# A helical minibinder against acylphosphatase

The target was acylphosphatase from Chlorobium sp., and the binder was a 91-residue miniprotein.

Target sequence: MTKRVRLHVSGLVQGVGFRKLIERVACGHSLDGWVRNQPDGRVEIEAQVPAKDVEELLKKAGCGSSMSQVTEIKITDLLPDEKQKGLTIRF

Starting design: SLRFFKRYKKLTEKLLKSGMSPDKALKRLAKFVKRGAKKGKVSKELADNQVDMLDYHAREAKKMRDKKEARAYLENVKRNAELRIKFLENQ

Here is the predicted structure of the unmutated complex.
């Protein structure tokens, strides 16, 4: 079963290699979606993964990179999108 | 590194007051970080991640028609620097 989720990650999360961390998680799992910085300082991640992998995504995002400090993650369930393929960095 | 980020924050504050377009201000900050890395005042890894963020924010700010939205990207950089300074002071 595939789930699509939106994550908003707060803290010291921009400029610390966080997007590269998410890219590595995507390579290790069947993760489609994108990641982008927001002007309010959060990182926004949209991910479509097997439902069993959502917890690991949240765990990896919560730990962050060695240079980051995550203070909060908000998660929202979305409807699956069959056209979303692979992870992209959005600008 | 603490002294570098305090100077980086002061430069960001100066650029916010100057009325310089946010995209140009963000590019100037990227040059400041690159020079700091060349002089050994900040690690190459952190500098590369900070420059990636600044370049991304500059591209996003240039797309904005609303001056408040474009300025938010530069304000984000100030907050990011403040968080970094607090992190370094607490180590």

The starting design met the target with helices 3 and 4. Helix 3 ran from the target's Met67, past its Gln14, Gly15 and Val16, to its terminal Phe91. Helix 4 lay against the target's Pro39 and Leu12, with the binder's Asn76 and Asn80 both hydrogen-bonding to Gln14, a target loop residue between them.

Every structure and every shift in binding described here came from computation, not experiment. Each variant was built by changing the binder in the best design so far, and was compared with that design.

## Around the target's Gln14

Tyr73Phe + Asn76Lys ranked far lower than the starting design. The binder's Tyr73 had rested on the target's Pro39, while Asn76 touched that proline and hydrogen-bonded to target Gln14 and the backbone of Gln38 and Pro39. The variant could not be placed reliably on the target, so its contacts were unknown, and this pair alone could not show which change mattered.

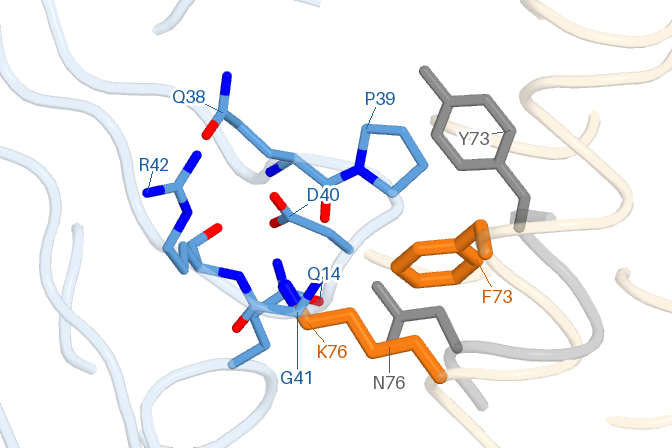
Tyr73Phe + Asn76Lys is laid onto the earlier pose near target Gln14 and Pro39, with old side chains gray, new ones orange and target residues blue. Dashes in these pictures mark polar contacts in a single prediction; the text follows the consensus of the predictions, so the two can differ.

Met53Phe was predicted to boost binding. On helix 3, the new ring lay against the target's Gln14 and Gly15, as methionine had. Glycine leaves the backbone exposed, and a flat, rigid ring may cover it better than a flexible chain. Nearby, binder Asn76 traded its hydrogen bond to the target's Pro39 backbone for one to Gly41, and binder His57 lost its bond to Gln14. Phe53 was carried forward.

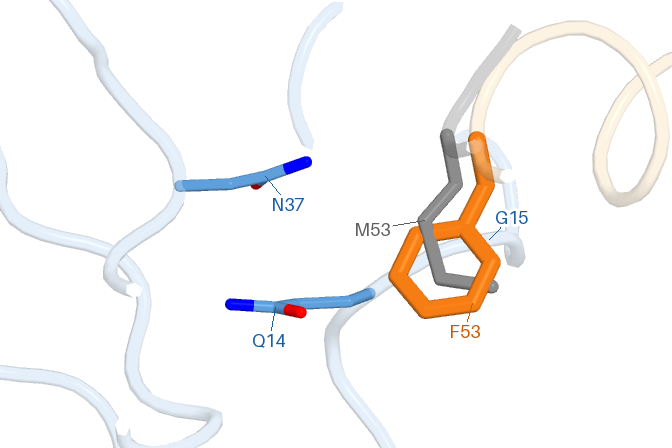
Met53Phe is shown with target Gln14, Gly15 and Asn37.

## The target's Phe91 and Leu12

Glu60Trp left the ranking about where it was. Near the end of helix 3, glutamate and tryptophan both leaned on the target's Phe91. The binder's Tyr56 gained a hydrogen bond to the backbone of target Arg90, but its Leu83 lost contact with target Leu12. Pairing aromatic rings brought no net benefit, and Glu60 stayed.

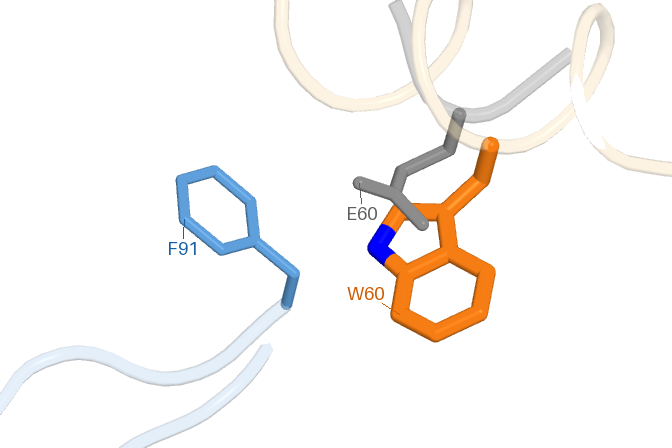
Glu60Trp is shown beside target Phe91.

Leu83Phe underperformed in silico and was dropped. Leucine on helix 4 had sat against the target's Leu12, and phenylalanine reached both Leu12 and Gly11. Touching more of the target did not help, perhaps because the rigid ring fitted this loop less comfortably.

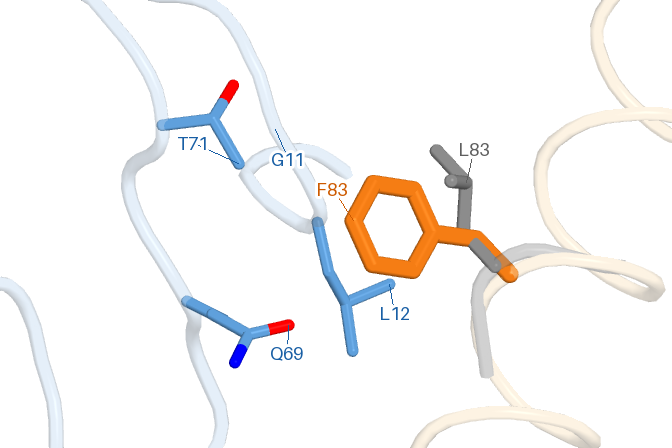
Leu83Phe is shown with target Gly11, Leu12, Gln69 and Thr71.

With Arg84Tyr, predicted binding was essentially unchanged. The helix 4 arginine had touched the target's Leu12 and hydrogen-bonded to the backbone of Gly15 and Met67. Tyrosine gave up those bonds but covered both Leu12 and Val16, so nonpolar contact may have offset the polar loss. Arg84 remained.

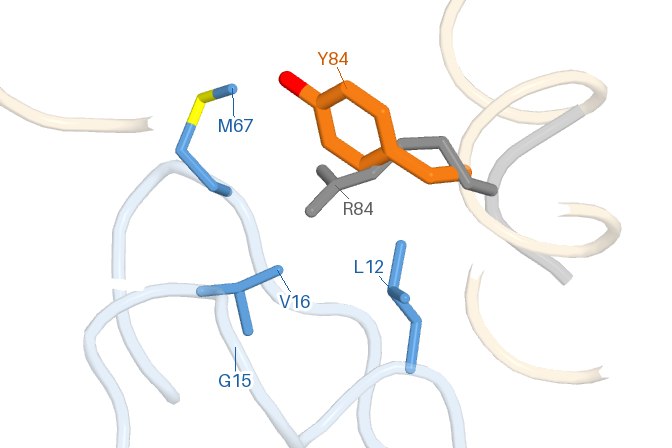
Arg84Tyr is shown with target Leu12, Gly15, Val16 and Met67.

Glu60Phe also ranked about level with the best design so far and was not adopted. Phenylalanine kept the contact with the target's Phe91, while binder Arg59 reached that residue too and binder Tyr56 picked up target Arg19 and Arg90. With glutamate and two aromatics performing alike, position 60 appeared to contribute little.

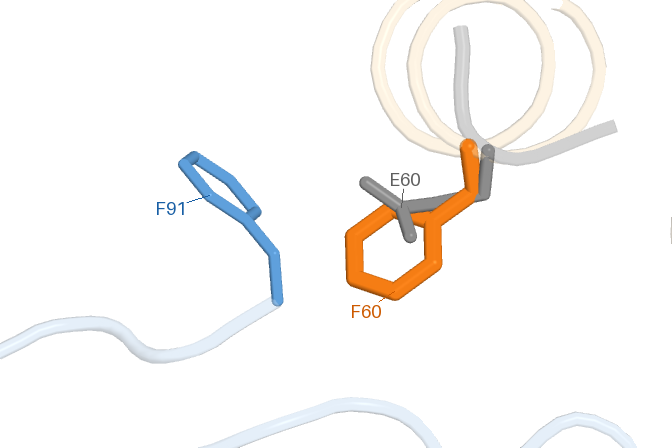
Glu60Phe is shown beside target Phe91.

## Along helices 3 and 4

Phe53Gln + Tyr56Val was predicted to diminish binding and was set aside. Gln53 hydrogen-bonded to the target's Gln14 but no longer covered Gly15, and Val56 touched target Phe91 as tyrosine had. The binder's Asn80 also lost its bond to the Gln14 backbone. Uncovering Gly15 was a plausible cost, although the two changes were not separated.

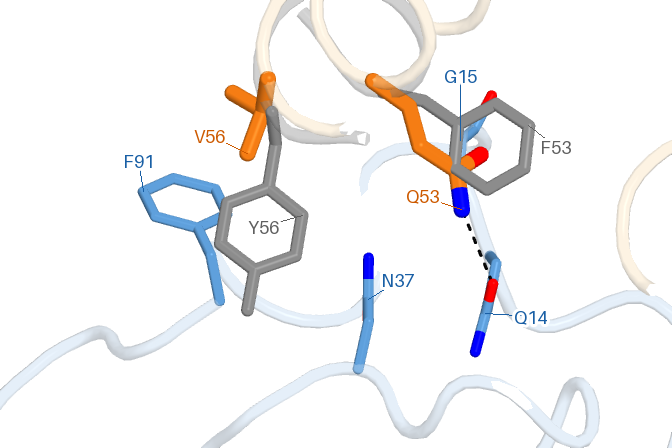
Phe53Gln + Tyr56Val is shown with target Gln14, Gly15, Asn37 and Phe91.

Leu83Glu ranked lower, so leucine stayed. Where leucine had nestled against the target's Leu12, glutamate only grazed it. A carboxylate is costly to remove from water and gets nothing back from a hydrocarbon neighbor, which probably made it a poor match here.

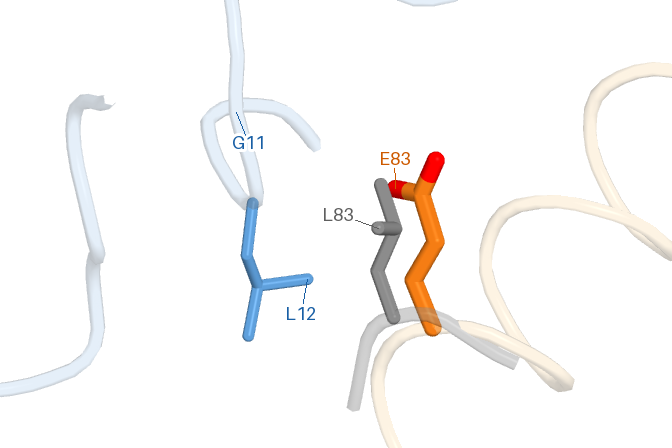
Leu83Glu is shown with target Gly11 and Leu12.

Glu45Ile was predicted to destabilize the complex and was discarded. Both side chains, near the start of helix 3, touched the target's Met67. Binder Asn49 and Arg79 even gained contacts, with target Gly17 and Asp40 respectively. Isoleucine might seem the natural partner for methionine, and the contacts did not explain the decline.

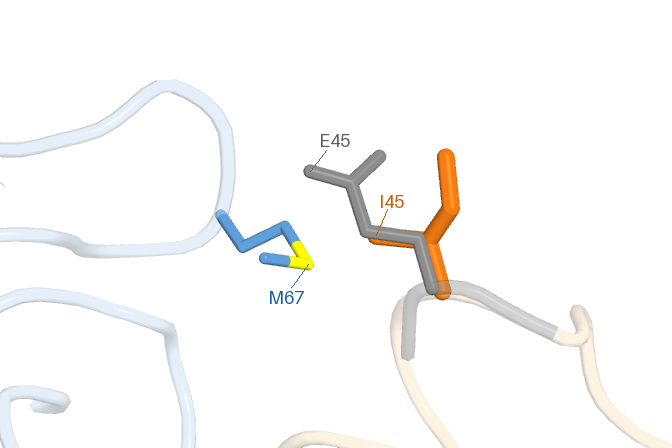
Glu45Ile is shown beside target Met67.

Asn76Lys on its own ranked far lower, again with no dependable placement on the target. Asparagine had bridged the target's Gln14 and Gly41 backbone while touching Pro39. Its short amide can both donate and accept hydrogen bonds, whereas the longer, charged lysine side chain only donates. This change was therefore enough to account for the earlier result with Tyr73Phe, and Asn76 was retained.

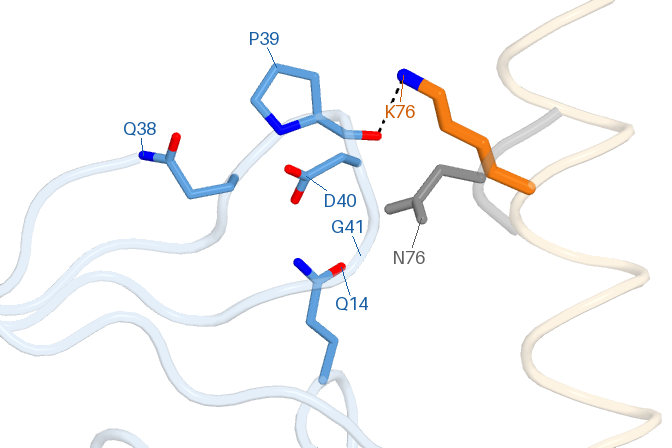
Asn76Lys is shown with target Gln14, Gln38, Pro39, Asp40 and Gly41.

Phe53Tyr + Arg84Lys underperformed in silico and was not kept. Tyr53 still covered the target's Gln14 and Gly15. Lys84 preserved the Leu12 contact and the bond to the Gly15 backbone, but lost the bond to Met67. A new salt bridge between binder Asp52 and target Arg19 did not make up the difference. Either the added hydroxyl or the loss of the guanidinium group could have been responsible.

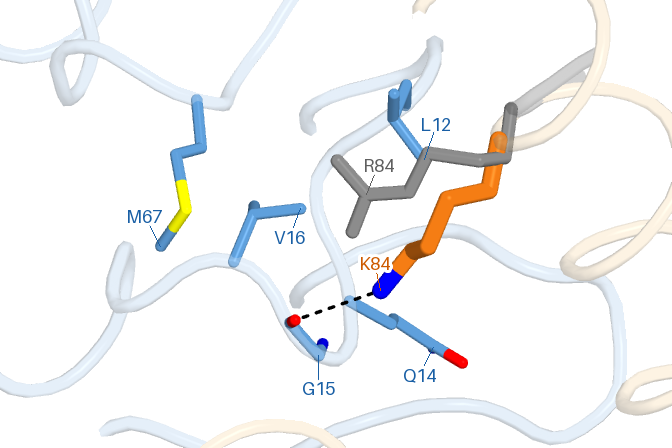
The Arg84Lys change is shown with target Leu12, Gly15, Val16 and Met67.

Tyr56Ser was expected to enhance affinity and became part of the best design so far. Tyrosine on helix 3 had leaned on the target's Phe91, whereas serine merely brushed target Arg19. The new contacts arose elsewhere: binder Asp52 formed a salt bridge with Arg19, and binder Asn49 hydrogen-bonded to target Lys20. Removing the ring may have let the helix settle against these basic residues.

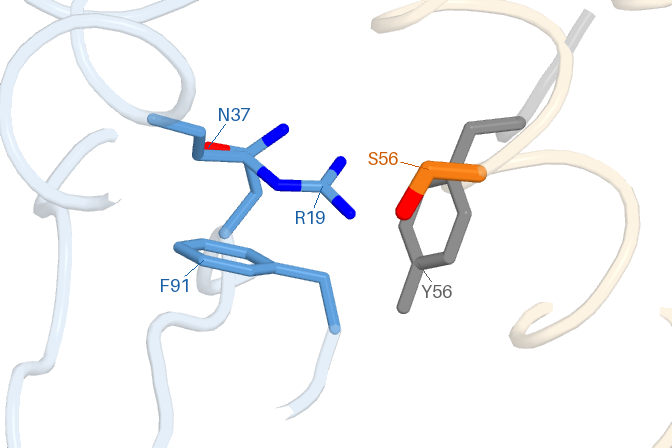
Tyr56Ser is shown with target Arg19, Asn37 and Phe91.

## The loops bearing the target's Met67, Leu12 and Pro39

Leu46Arg + Arg79Gln was predicted to destabilize the complex severely, and neither change was kept. On helix 3, Arg46 still touched the target's Met67, but put a charge where leucine had offered a nonpolar surface. On helix 4, the shorter Gln79 lost arginine's hydrogen bond to the target's Pro39 backbone and found no lasting partner. Binder Asn76 also switched its backbone bond from Gly41 to Pro39. Either change, or both, could have caused the drop.

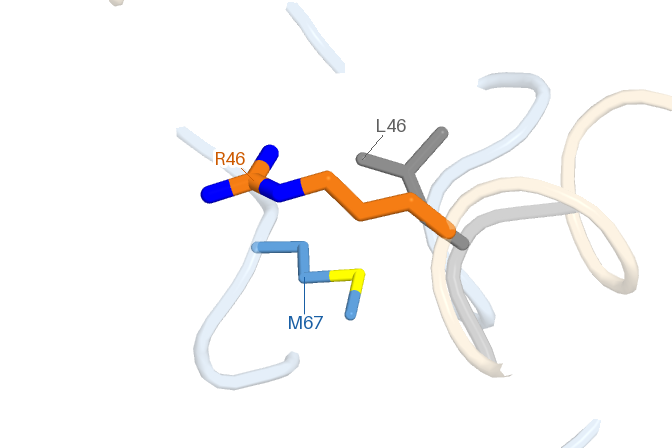
The Leu46Arg change is shown beside target Met67.

Leu83Val ranked lower and was rejected. Valine still touched the target's Leu12, but binder Tyr73 moved from target Pro39 to Phe91, and the bond from binder Asn49 to target Lys20 disappeared. Since larger, charged and smaller replacements had all fared worse, position 83 seemed to favor leucine's particular shape as well as its nonpolar character.

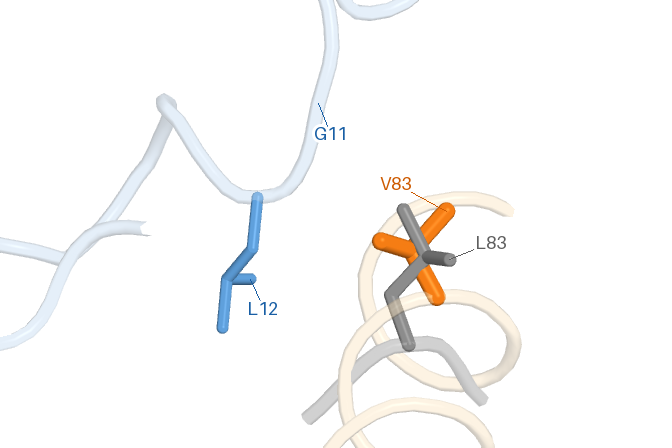
Leu83Val is shown with target Gly11 and Leu12.

Gln50Val + Asn76Tyr was expected to reduce affinity sharply and went no further. Position 50 on helix 3 only skimmed the target's Gly15 with either side chain. Tyr76 lay against target Asp40 and Gly41 without asparagine's hydrogen bonds, and binder Arg79 lost its hold on the Pro39 backbone. Given the lysine result, position 76 was the likelier cause, though Val50 was never tested alone.

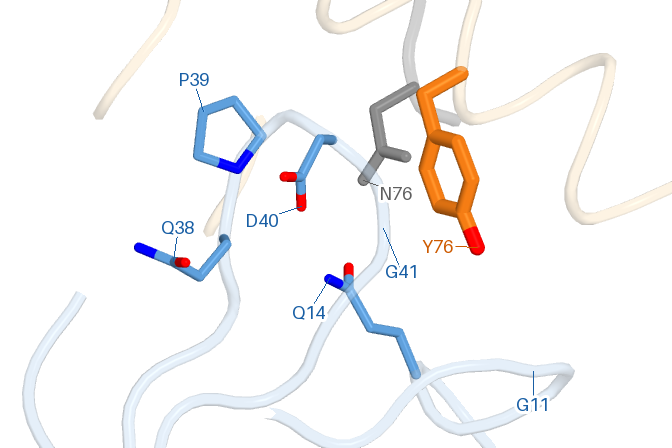
The Asn76Tyr change is shown with target Gln14, Pro39, Asp40 and Gly41.

## Around the target's Gly15 and its neighboring loops

Asn49Gly made no appreciable difference to the ranking, so Asn49 stayed. This helix 3 asparagine had contacted the target's Gly15, Val16 and Gly17 and hydrogen-bonded to Lys20; glycine made only glancing contact with that loop. Binder Gln50 gained hydrogen bonds to the Gly15 backbone, while binder Arg84 shifted its bond from Gly15 to Met67 and Leu83 lost touch with target Leu12. The gains and losses apparently balanced.

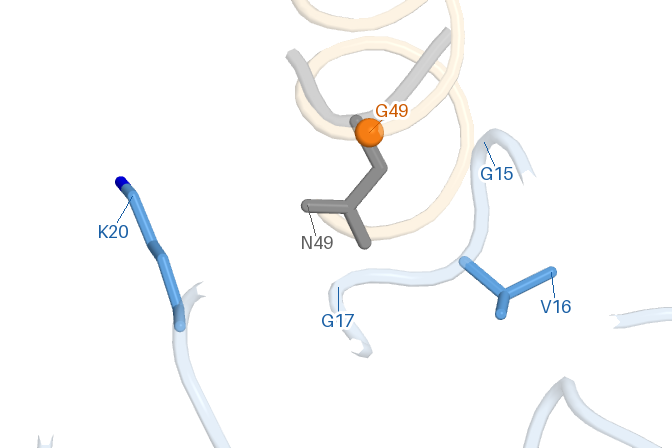
Asn49Gly is shown with target Gly15, Val16, Gly17 and Lys20.

Asn49Gly + Arg84Leu outperformed the best design so far in silico, and both changes were carried forward. Gly49 again made little contact, while binder Gln50 lay against the target's Gly15 and hydrogen-bonded to its backbone. Leu84 exchanged arginine's bond to that backbone for nonpolar contact with target Leu12. Because Asn49Gly alone had been neutral, the gain pointed to Leu84, though it may have needed Gly49 to let Gln50 take over the backbone bonding.

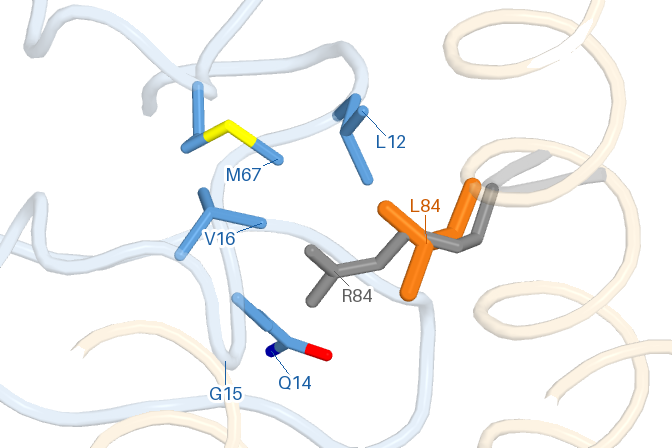
The Arg84Leu change is shown with target Leu12, Gly15, Val16 and Met67.

Phe87Ser performed about as well in silico as the design it came from. The ring, late in helix 4, had spanned the target's Leu12, Met67 and Gln69, whereas serine simply hydrogen-bonded to Gln69. That bond may have compensated, or the ring may have contributed less than its reach suggested. Phe87 was left in place.

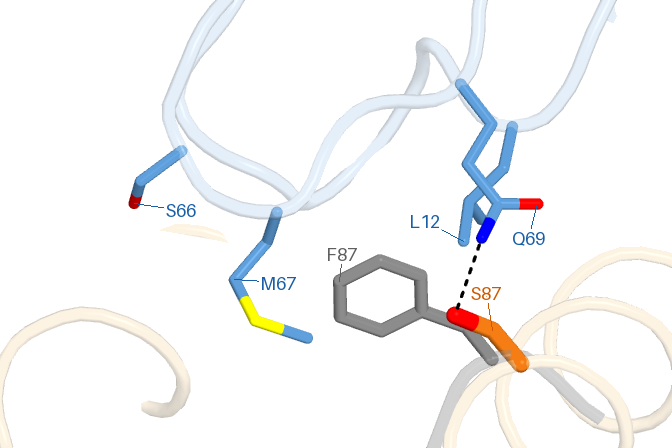
Phe87Ser is shown with target Leu12, Ser66, Met67 and Gln69.

His57Arg was predicted to diminish binding and was not adopted. Histidine on helix 3 had only lightly touched the target's Gln14 and Asn37 to Pro39. Arginine pressed against Asn37 and hydrogen-bonded to its backbone, but binder Asn76 and Arg79 both lost their contacts with Pro39. The new bond seemed to come at the expense of helix 4's fit.

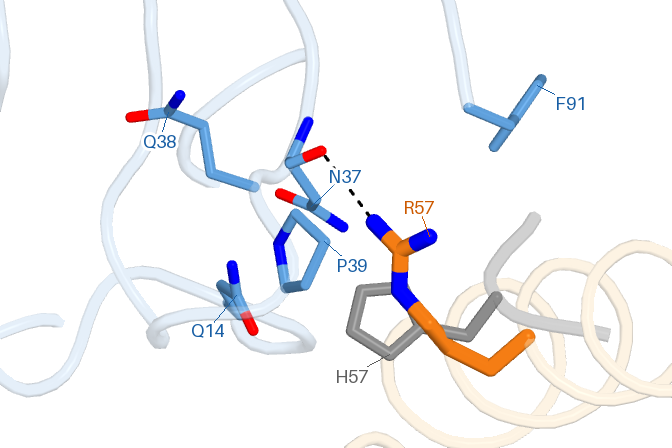
His57Arg is shown with target Gln14, Asn37, Gln38 and Pro39.

## The interface as a whole

The best design overall carried Asn49Gly + Met53Phe + Tyr56Ser + Arg84Leu. It ranked far higher than the starting design, and its interface was modelled with confidence.

Final sequence: SLRFFKRYKKLTEKLLKSGMSPDKALKRLAKFVKRGAKKGKVSKELADGQVDFLDSHAREAKKMRDKKEARAYLENVKRNAELLIKFLENQ

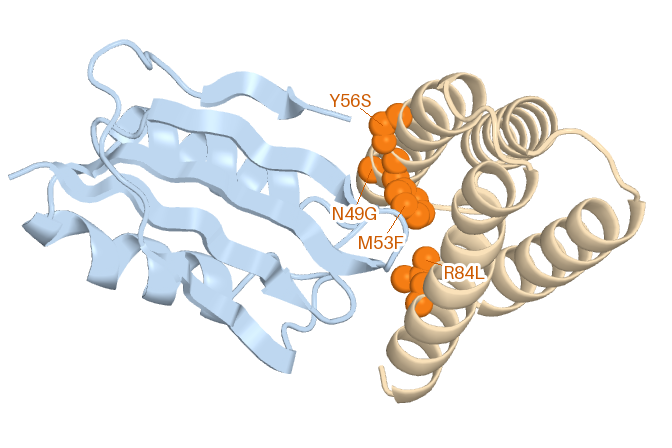
The final complex is shown with the target pale blue, the binder pale orange and side chains that differ from the start as orange spheres.

Against this target, the predictions favored a short amide at binder position 76, linking the target's Gln14 and Gly41 backbone. Binder Asn80 and Arg79 supported it with bonds to the Gln14 and Pro39 backbones. They also favored phenylalanine at position 53 over the target's Gln14 and Gly15, and leucines at 83 and 84 against its Leu12, the latter in company with Gly49. Serine at 56 was preferred to tyrosine, accompanied by a salt bridge from binder Asp52 to target Arg19. Binder Gln50 held the target's Gly15 backbone and Leu46 covered its Met67, though neither was tested singly. Positions 60 and 87 tolerated very different side chains.

The predictions argued against long or bulky residues at position 76, a ring, an acid or a shorter branch at 83, isoleucine at 45, arginine at 57, and changing Leu46 and Arg79 together to arginine and glutamine. Extra contacts alone were a poor guide: the favored design paired well-fitted nonpolar side chains with hydrogen bonds to the target's exposed backbone.